Researcher: The target is a transglycosylase SLT domain-containing protein from Rickettsieae: MPQLIQKIEKEHEIPSGLLAAIASVESGLKPYAIGVSGKSVKASSKEEAKQIIKQYLAKGITNIDIGIMQINWRWHAKEFDQDLDDMLNPLQNIMYAAQLLKSLHEKHQSWQKAVRYYHSAKDEHHRKYSKAVLVSWLKQN

The starting design is an 80-residue minibinder: SRETARRIFEGFLRALAAATPVTVLEPIYPFAPKLSRYFSPAIARGLSRVLVRYLESGSTDIPGLIRELARTYDYVEARE

A model of the two together, with the target as the first chain:
Amino acid sequence: MPQLIQKIEKEHEIPSGLLAAIASVESGLKPYAIGVSGKSVKASSKEEAKQIIKQYLAKGITNIDIGIMQINWRWHAKEFDQDLDDMLNPLQNIMYAAQLLKSLHEKHQSWQKAVRYYHSAKDEHHRKYSKAVLVSWLKQN
Amino acid sequence: SRETARRIFEGFLRALAAATPVTVLEPIYPFAPKLSRYFSPAIARGLSRVLVRYLESGSTDIPGLIRELARTYDYVEARE
């Protein structure tokens, strides 16, 4: 997993360790992590994660954070053609997060702001998130 | 080289001196990747620990942070 993230960082010109720091803060590097409306939901396999997500979607709940990078269904599912297998696939999940982070950096010309806005725009604690990622990044030394 | 590392470090301290508690993360973010690239492992670890301690403490004392970083750099560099 860390080697995969490192390769994707290089490919997207993301500073070494930054995407890994985000993954650590988002999911503790767990590939099938699920967050529903900001609360962690345990899944022991990809198939269990899929079934849990489908059950919430059937109830009309769309604020679901999916996978190692916690990609939000409501905002991003269209970019995966609403394919849960792709959203849960660690390679695809990490690659999408890298693309998103890079585009945020291009827009804001600051990695601090890119990280801030990577987290949900509705969370007033963007600075806390940005600080947590920085602490995780510095601890890699 | 030691000269290059020193120049980068001093530029970072100047950026911190221009920051406020609200903006302090902005100069730290571009500095973070330079720690492994331009500094010895011992210096990188020492500076990282000082920065983490500041960030986790909730401190707003930027002049104190600058002093502690400078002391740490000089101490570790002298032992190398």

Where do they meet?

Modeller: Binder helices 2 and 3 cover a mostly helical site. The target offers a hydrophobic patch, including Trp111, Val115, Leu134, Val135, Trp137 and Leu138, alongside polar Ser130, Lys131, Lys139 and Asn141. All structures and effects here come from a model's assessment of the predicted interface, not from measurement. Each trial mutates the best design so far, the template.

Researcher: What does L55W do?

Modeller: Binder Leu55 rests against target Lys131, Leu134 and Val135, with a backbone hydrogen bond to Lys131. The variant ranks lower. Tryptophan loses that bond, and both it and binder Glu56 lose touch with Val135, suggesting that the ring is too bulky.

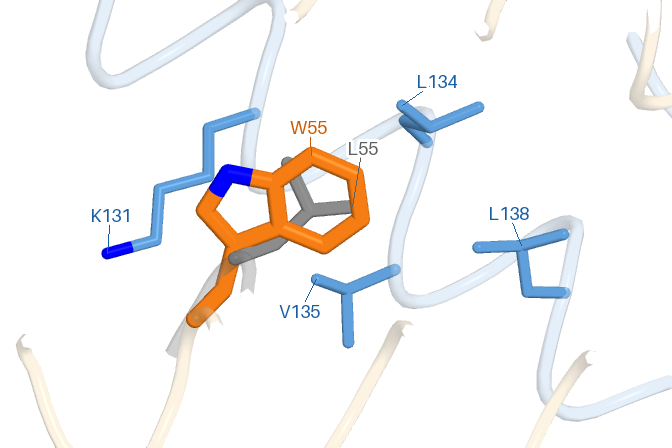
L55W near target Lys131, Leu134 and Val135, with the old side chain gray, the new one orange and target residues blue. Throughout, dashed lines are the polar contacts of just the one model drawn; the text follows the consensus of the predictions, so the two can differ.

Researcher: And A32G?

Modeller: Binder Ala32 lies against target Trp137. With glycine, predicted affinity is lower. No stable contact remains at this position, so the methyl group probably supplies useful packing. Glycine may also loosen the helix.

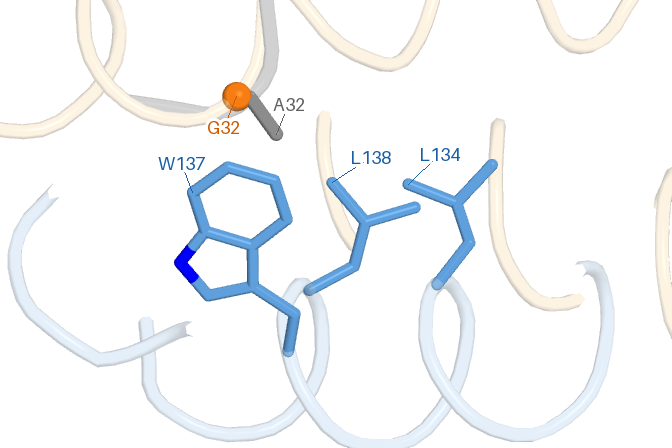
A32G beside target Leu134, Trp137 and Leu138.

Researcher: How does V52D fare?

Modeller: Binder Val52, in helix 3, touches target Leu138 and Lys139. This variant is predicted to bind far worse. It has no reliable placement, probably because burying a carboxylate against leucine is costly, even with a lysine nearby.

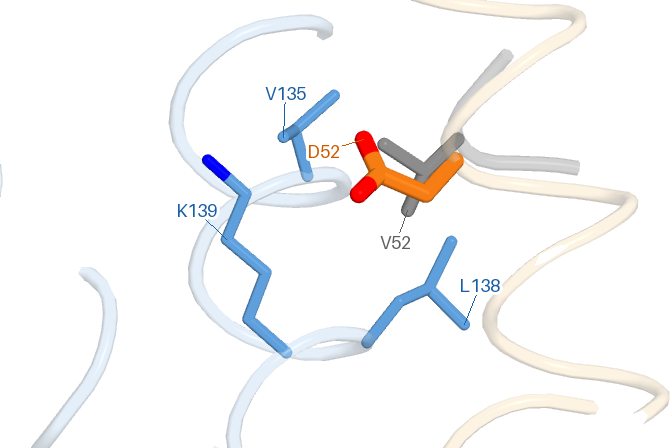
V52D with target Val135, Leu138 and Lys139.

Researcher: What about reversing a charge with E26R?

Modeller: Binder Glu26, in helix 2, only grazes target Gln112 and Lys113. The mutation ranks far lower, and the binding arrangement becomes uncertain. Such faint contacts explain little, though repulsion between arginine and that lysine is plausible.

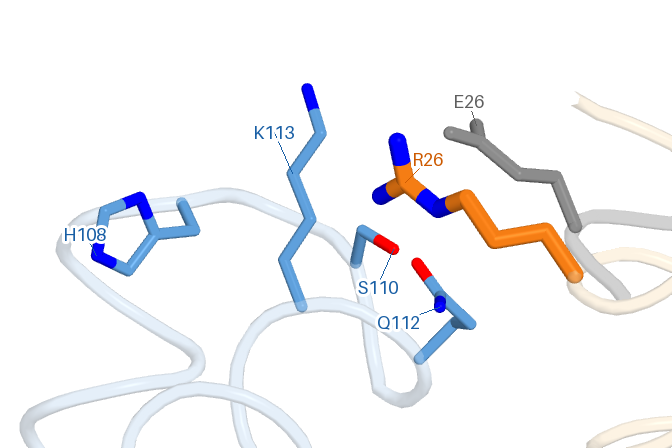
E26R overlaid on the template's pose, near target Ser110, Gln112 and Lys113.

Researcher: What happens with I28K?

Modeller: Binder Ile28 sits against target Leu134. Predicted affinity is far lower with lysine, and no dependable pose emerges. A charged group likely suits this hydrophobic surface poorly, since it must shed water without gaining a partner.

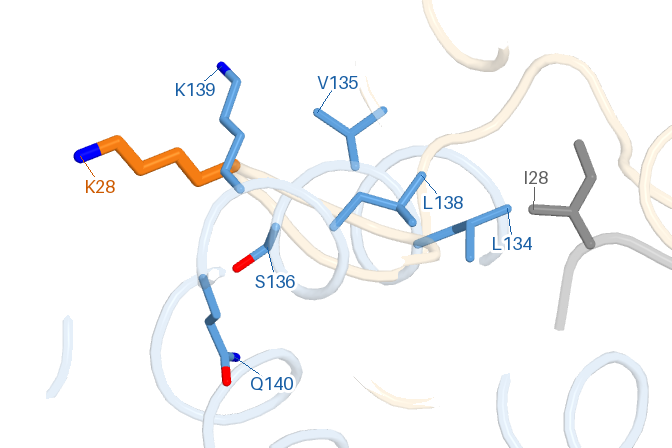
I28K superimposed on the template's pose, with target Leu134, Val135 and Leu138.

Researcher: How does L55A compare?

Modeller: Binder Leu55 again starts against target Lys131, Leu134 and Val135. Alanine ranks about the same, so the template keeps leucine. Only the Lys131 packing and backbone bond survive here, and binder Leu25 loses target Ser130. The longer side chain's extra contacts seem dispensable.

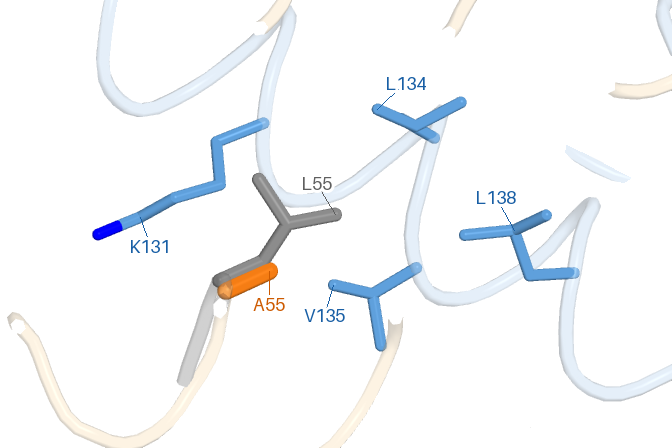
L55A beside target Lys131, Leu134 and Val135.

Researcher: And Y29I?

Modeller: Binder Tyr29 reaches from helix 2 to target Trp111, Gln112, Val115, Leu134 and Trp137, and hydrogen-bonds to Ser130, including its backbone. The variant is predicted to bind much worse and cannot be placed with confidence. Isoleucine is hydrophobic, but presumably cannot replace the ring's broad surface or the hydroxyl's bonding.

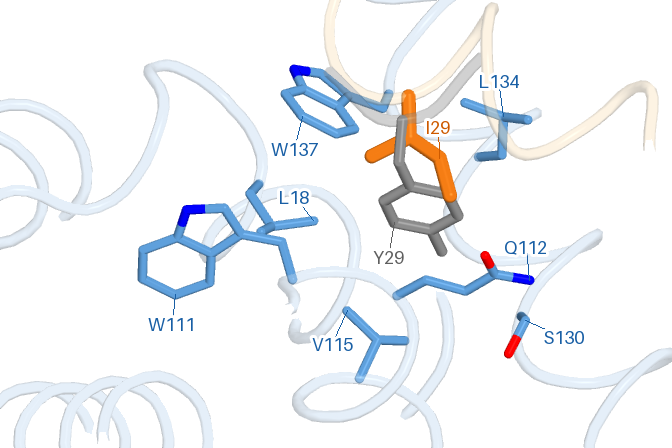
Y29I among target Trp111, Val115, Ser130, Leu134 and Trp137.

Researcher: What does P33A do?

Modeller: Binder Pro33 touches target Pro15 and Trp137. Alanine ranks higher, and this variant becomes the template. The partners are unchanged, so contacts don't explain the gain. Alanine may favor helix 2 by supplying the backbone amide hydrogen that proline lacks.

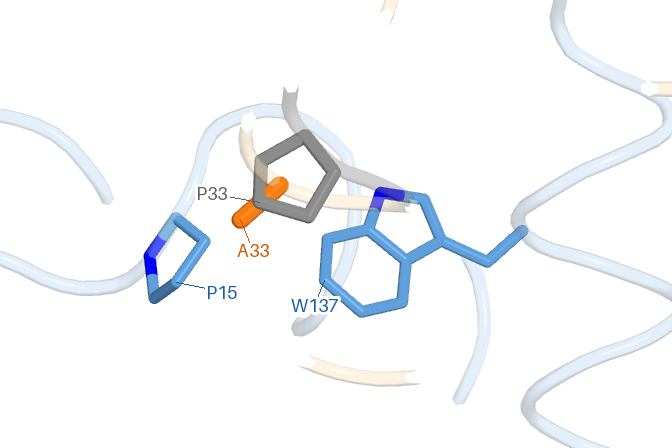
P33A with target Pro15 and Trp137.

Researcher: What does E26R do on this template?

Modeller: Binder Glu26 now hydrogen-bonds to target Ser110 and leans on Gln112. Predicted affinity is far lower with arginine, which finds no lasting contact. The binder shifts, its Leu25 losing target Gln112 and its Leu55 losing packing against target Lys131. This spot appears to prefer a hydrogen-bond acceptor to a long, positive side chain.

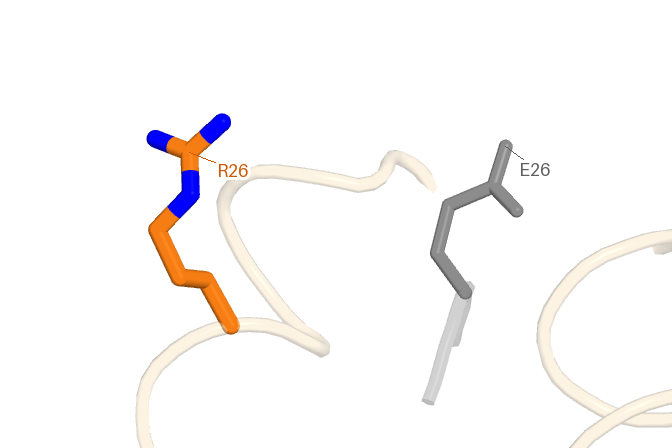
E26R with the earlier binder laid onto the variant's pose, and no target residue close enough to draw.

Researcher: How about E56F?

Modeller: Binder Glu56, in helix 3, contacts target Val135 and forms a salt bridge with Lys139. The mutation ranks far lower, leaving no trustworthy pose. A nonpolar ring may be a poor neighbor for that lysine's charged tip.

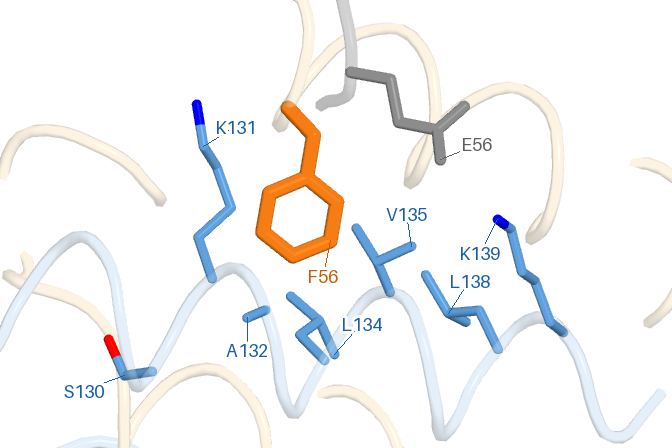
E56F overlaid on the template's pose, near target Lys131, Val135 and Lys139.

Researcher: And E56Q?

Modeller: This neutralizes binder Glu56, beside target Val135 and Lys139. Predicted affinity is essentially unchanged, and glutamate stays in the template. Glutamine keeps the Val135 contact without the salt bridge, which suggests that polarity and shape matter more here than charge.

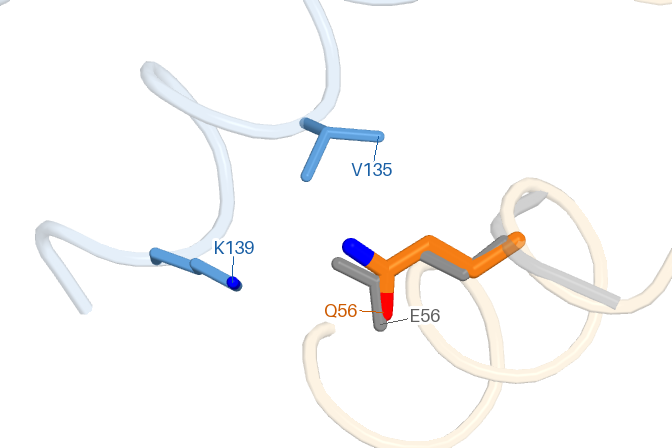
E56Q with target Val135 and Lys139.

Researcher: What comes of A32W?

Modeller: Binder Ala32 has target Trp137 as its partner. The tryptophan variant is predicted to bind worse. It reaches Leu138 as well as Trp137, but binder Ala33 loses Trp137, and hydrogen bonds vanish from binder Glu26 to target Ser110 and from binder Ser48 to target Asn141. Accommodating the ring apparently disturbs the wider interface.

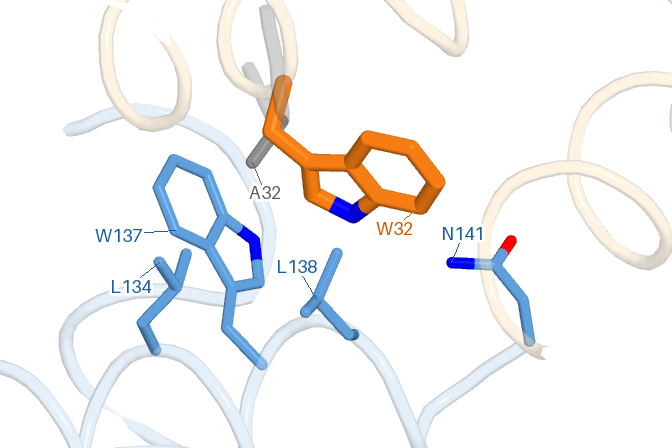
A32W among target Leu134, Trp137, Leu138 and Asn141.

Researcher: Where does E56V land?

Modeller: It replaces the binder glutamate that meets target Val135 and pairs with Lys139. Valine ranks far lower, with no convincing placement. Since glutamine is tolerated, the missing salt bridge is unlikely to be the whole cause. Like phenylalanine, valine removes polarity, and its branching may also strain the helix.

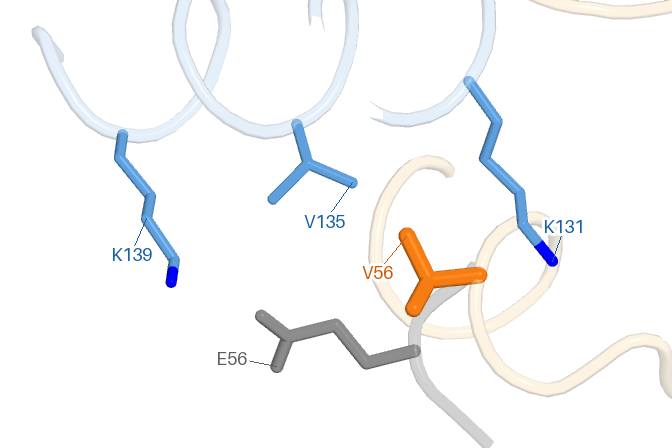
E56V superimposed on the template's pose, with target Lys131, Val135 and Lys139.

Researcher: What about Y29E?

Modeller: Binder Tyr29 spans target Trp111, Gln112, Val115, Leu134 and Trp137 and bonds to the Ser130 backbone. Predicted affinity is much lower, and the pose is unresolved. With isoleucine also faring badly, neither polarity nor hydrophobicity alone seems able to stand in for tyrosine.

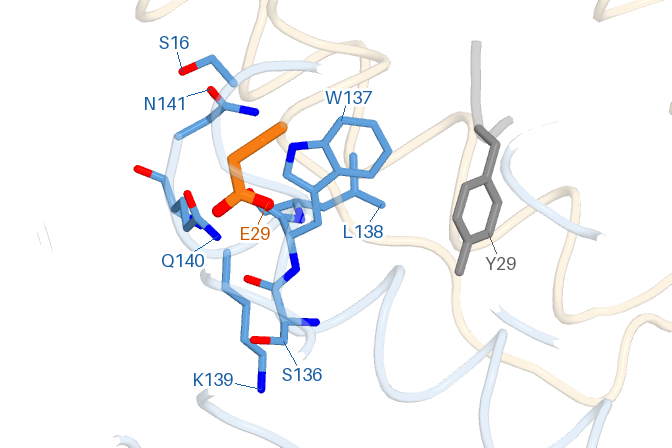
Y29E laid onto the template's pose, with target Ser16, Trp137 and Leu138.

Researcher: And A32F?

Modeller: The methyl of binder Ala32 meets target Trp137. With phenylalanine, the design is predicted to bind far worse. No reliable arrangement emerges, possibly because the rigid ring cannot fit where the helix approaches the target.

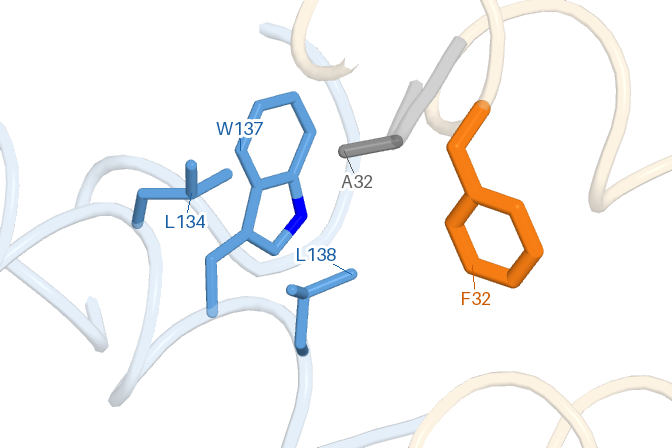
A32F beside target Leu134, Trp137 and Leu138.

Researcher: How does A32I do?

Modeller: It puts a branched chain where binder Ala32 touches target Trp137. The variant ranks far lower. Isoleucine contacts target Leu134, Trp137 and Leu138, while binder Leu25 trades target Gln112 for Leu134. The added contacts probably come at the expense of how the helix sits.

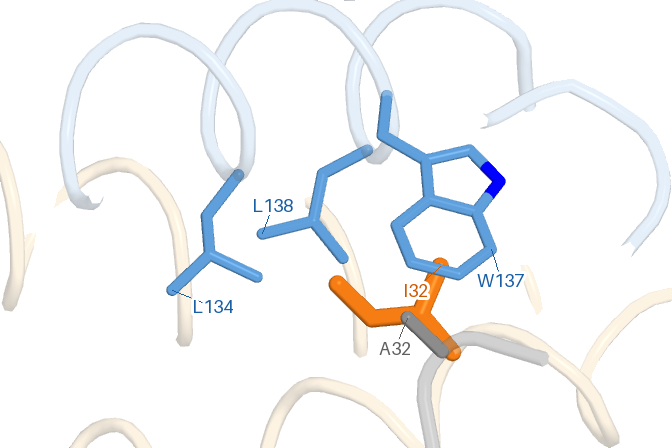
A32I with target Leu134, Trp137 and Leu138.

Researcher: What about A32M?

Modeller: Here a flexible chain replaces binder Ala32 against target Trp137. Predicted affinity is far lower. Methionine touches Trp137 and Leu138, but binder Ala33 loses Trp137. Crowding is again plausible, although size alone cannot explain why tryptophan does less harm.

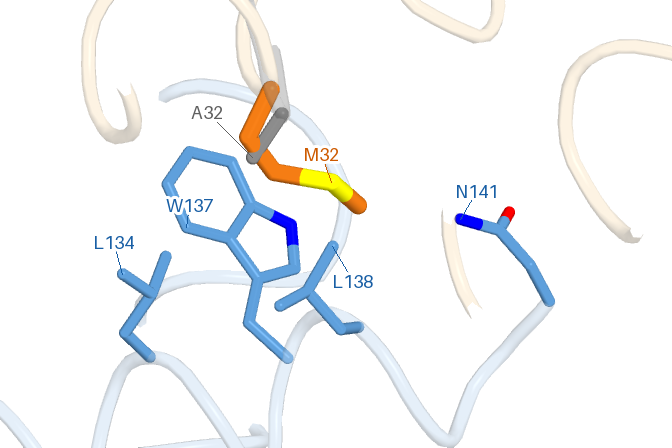
A32M near target Leu134, Trp137, Leu138 and Asn141.

Researcher: What happens with A33E?

Modeller: Binder Ala33 lies against target Pro15 and Trp137. The glutamate variant is predicted to bind better and becomes the template. It keeps both partners, while binder Leu25 loses target Gln112 and binder Glu26 loses its bond to target Ser110. These contacts don't account for the gain. Perhaps glutamate's methylene groups pack while its charge stays in water.

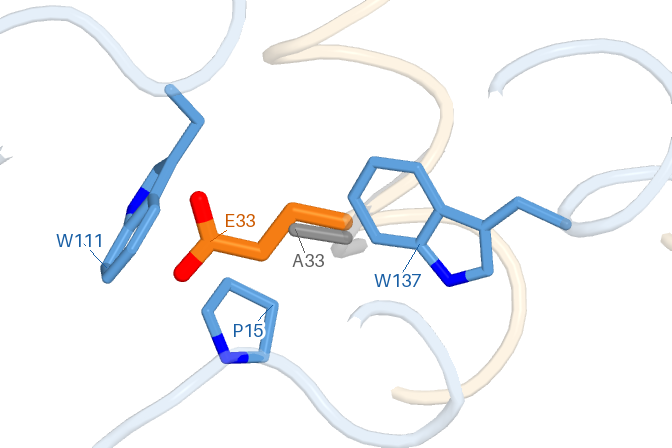
A33E beside target Pro15, Trp111 and Trp137.

Researcher: And P30E?

Modeller: Binder Pro30, in helix 2, has no consistent contact with the target. The mutation ranks higher and is carried forward. Glutamate makes no stable contact either, but the bond from binder Glu26 to target Ser110 returns. The effect is probably indirect, through a more regular helix or a more favorable overall charge.

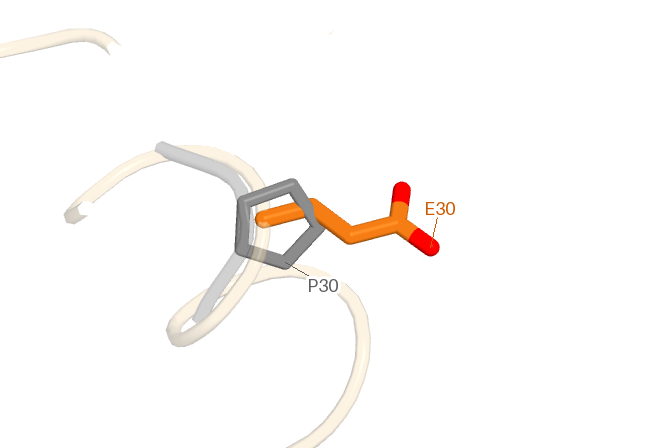
P30E, with no target residue near enough to draw.

Researcher: Which design ranks highest overall?

Modeller: The one with glutamate replacing both Pro30 and Pro33 of the starting binder: SRETARRIFEGFLRALAAATPVTVLEPIYEFAEKLSRYFSPAIARGLSRVLVRYLESGSTDIPGLIRELARTYDYVEARE

It is predicted to bind far better than the start, and its interface is modelled with confidence.

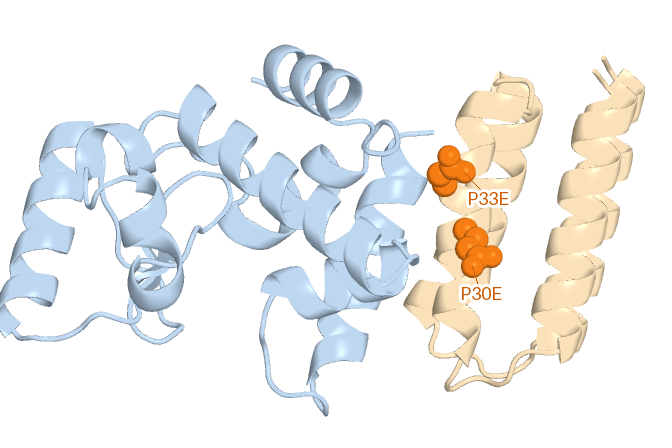
The whole final complex, with the target pale blue, the binder pale orange, and binder Glu30 and Glu33 as orange spheres.

Researcher: So what does this target want from a binder?

Modeller: The predictions favor a hydrophobic core with polar edges. On helix 2, that means Tyr29 spanning the target's Trp111 to Trp137 surface and bonding to its Ser130, and a nonpolar Ile28 against target Leu134. Binder position 32 favors alanine against target Trp137, since glycine and every larger replacement tried rank lower. Glutamate ranks above proline at binder positions 30 and 33, and far above arginine at 26, near target Ser110.

On helix 3, they favor a hydrophobic Val52 against target Leu138, and glutamate or glutamine at binder position 56, beside target Val135 and Lys139. Position 55 accepts leucine or alanine. Binder Arg45, Ser48 and Leu51 also touch the target, but no trial tests them.

The predictions argue against the charged replacements tried at binder positions 28, 29 and 52, losing the tyrosine at 29, nonpolar residues at 56, and added bulk at 32 or 55, even when a bigger side chain reaches more of the target.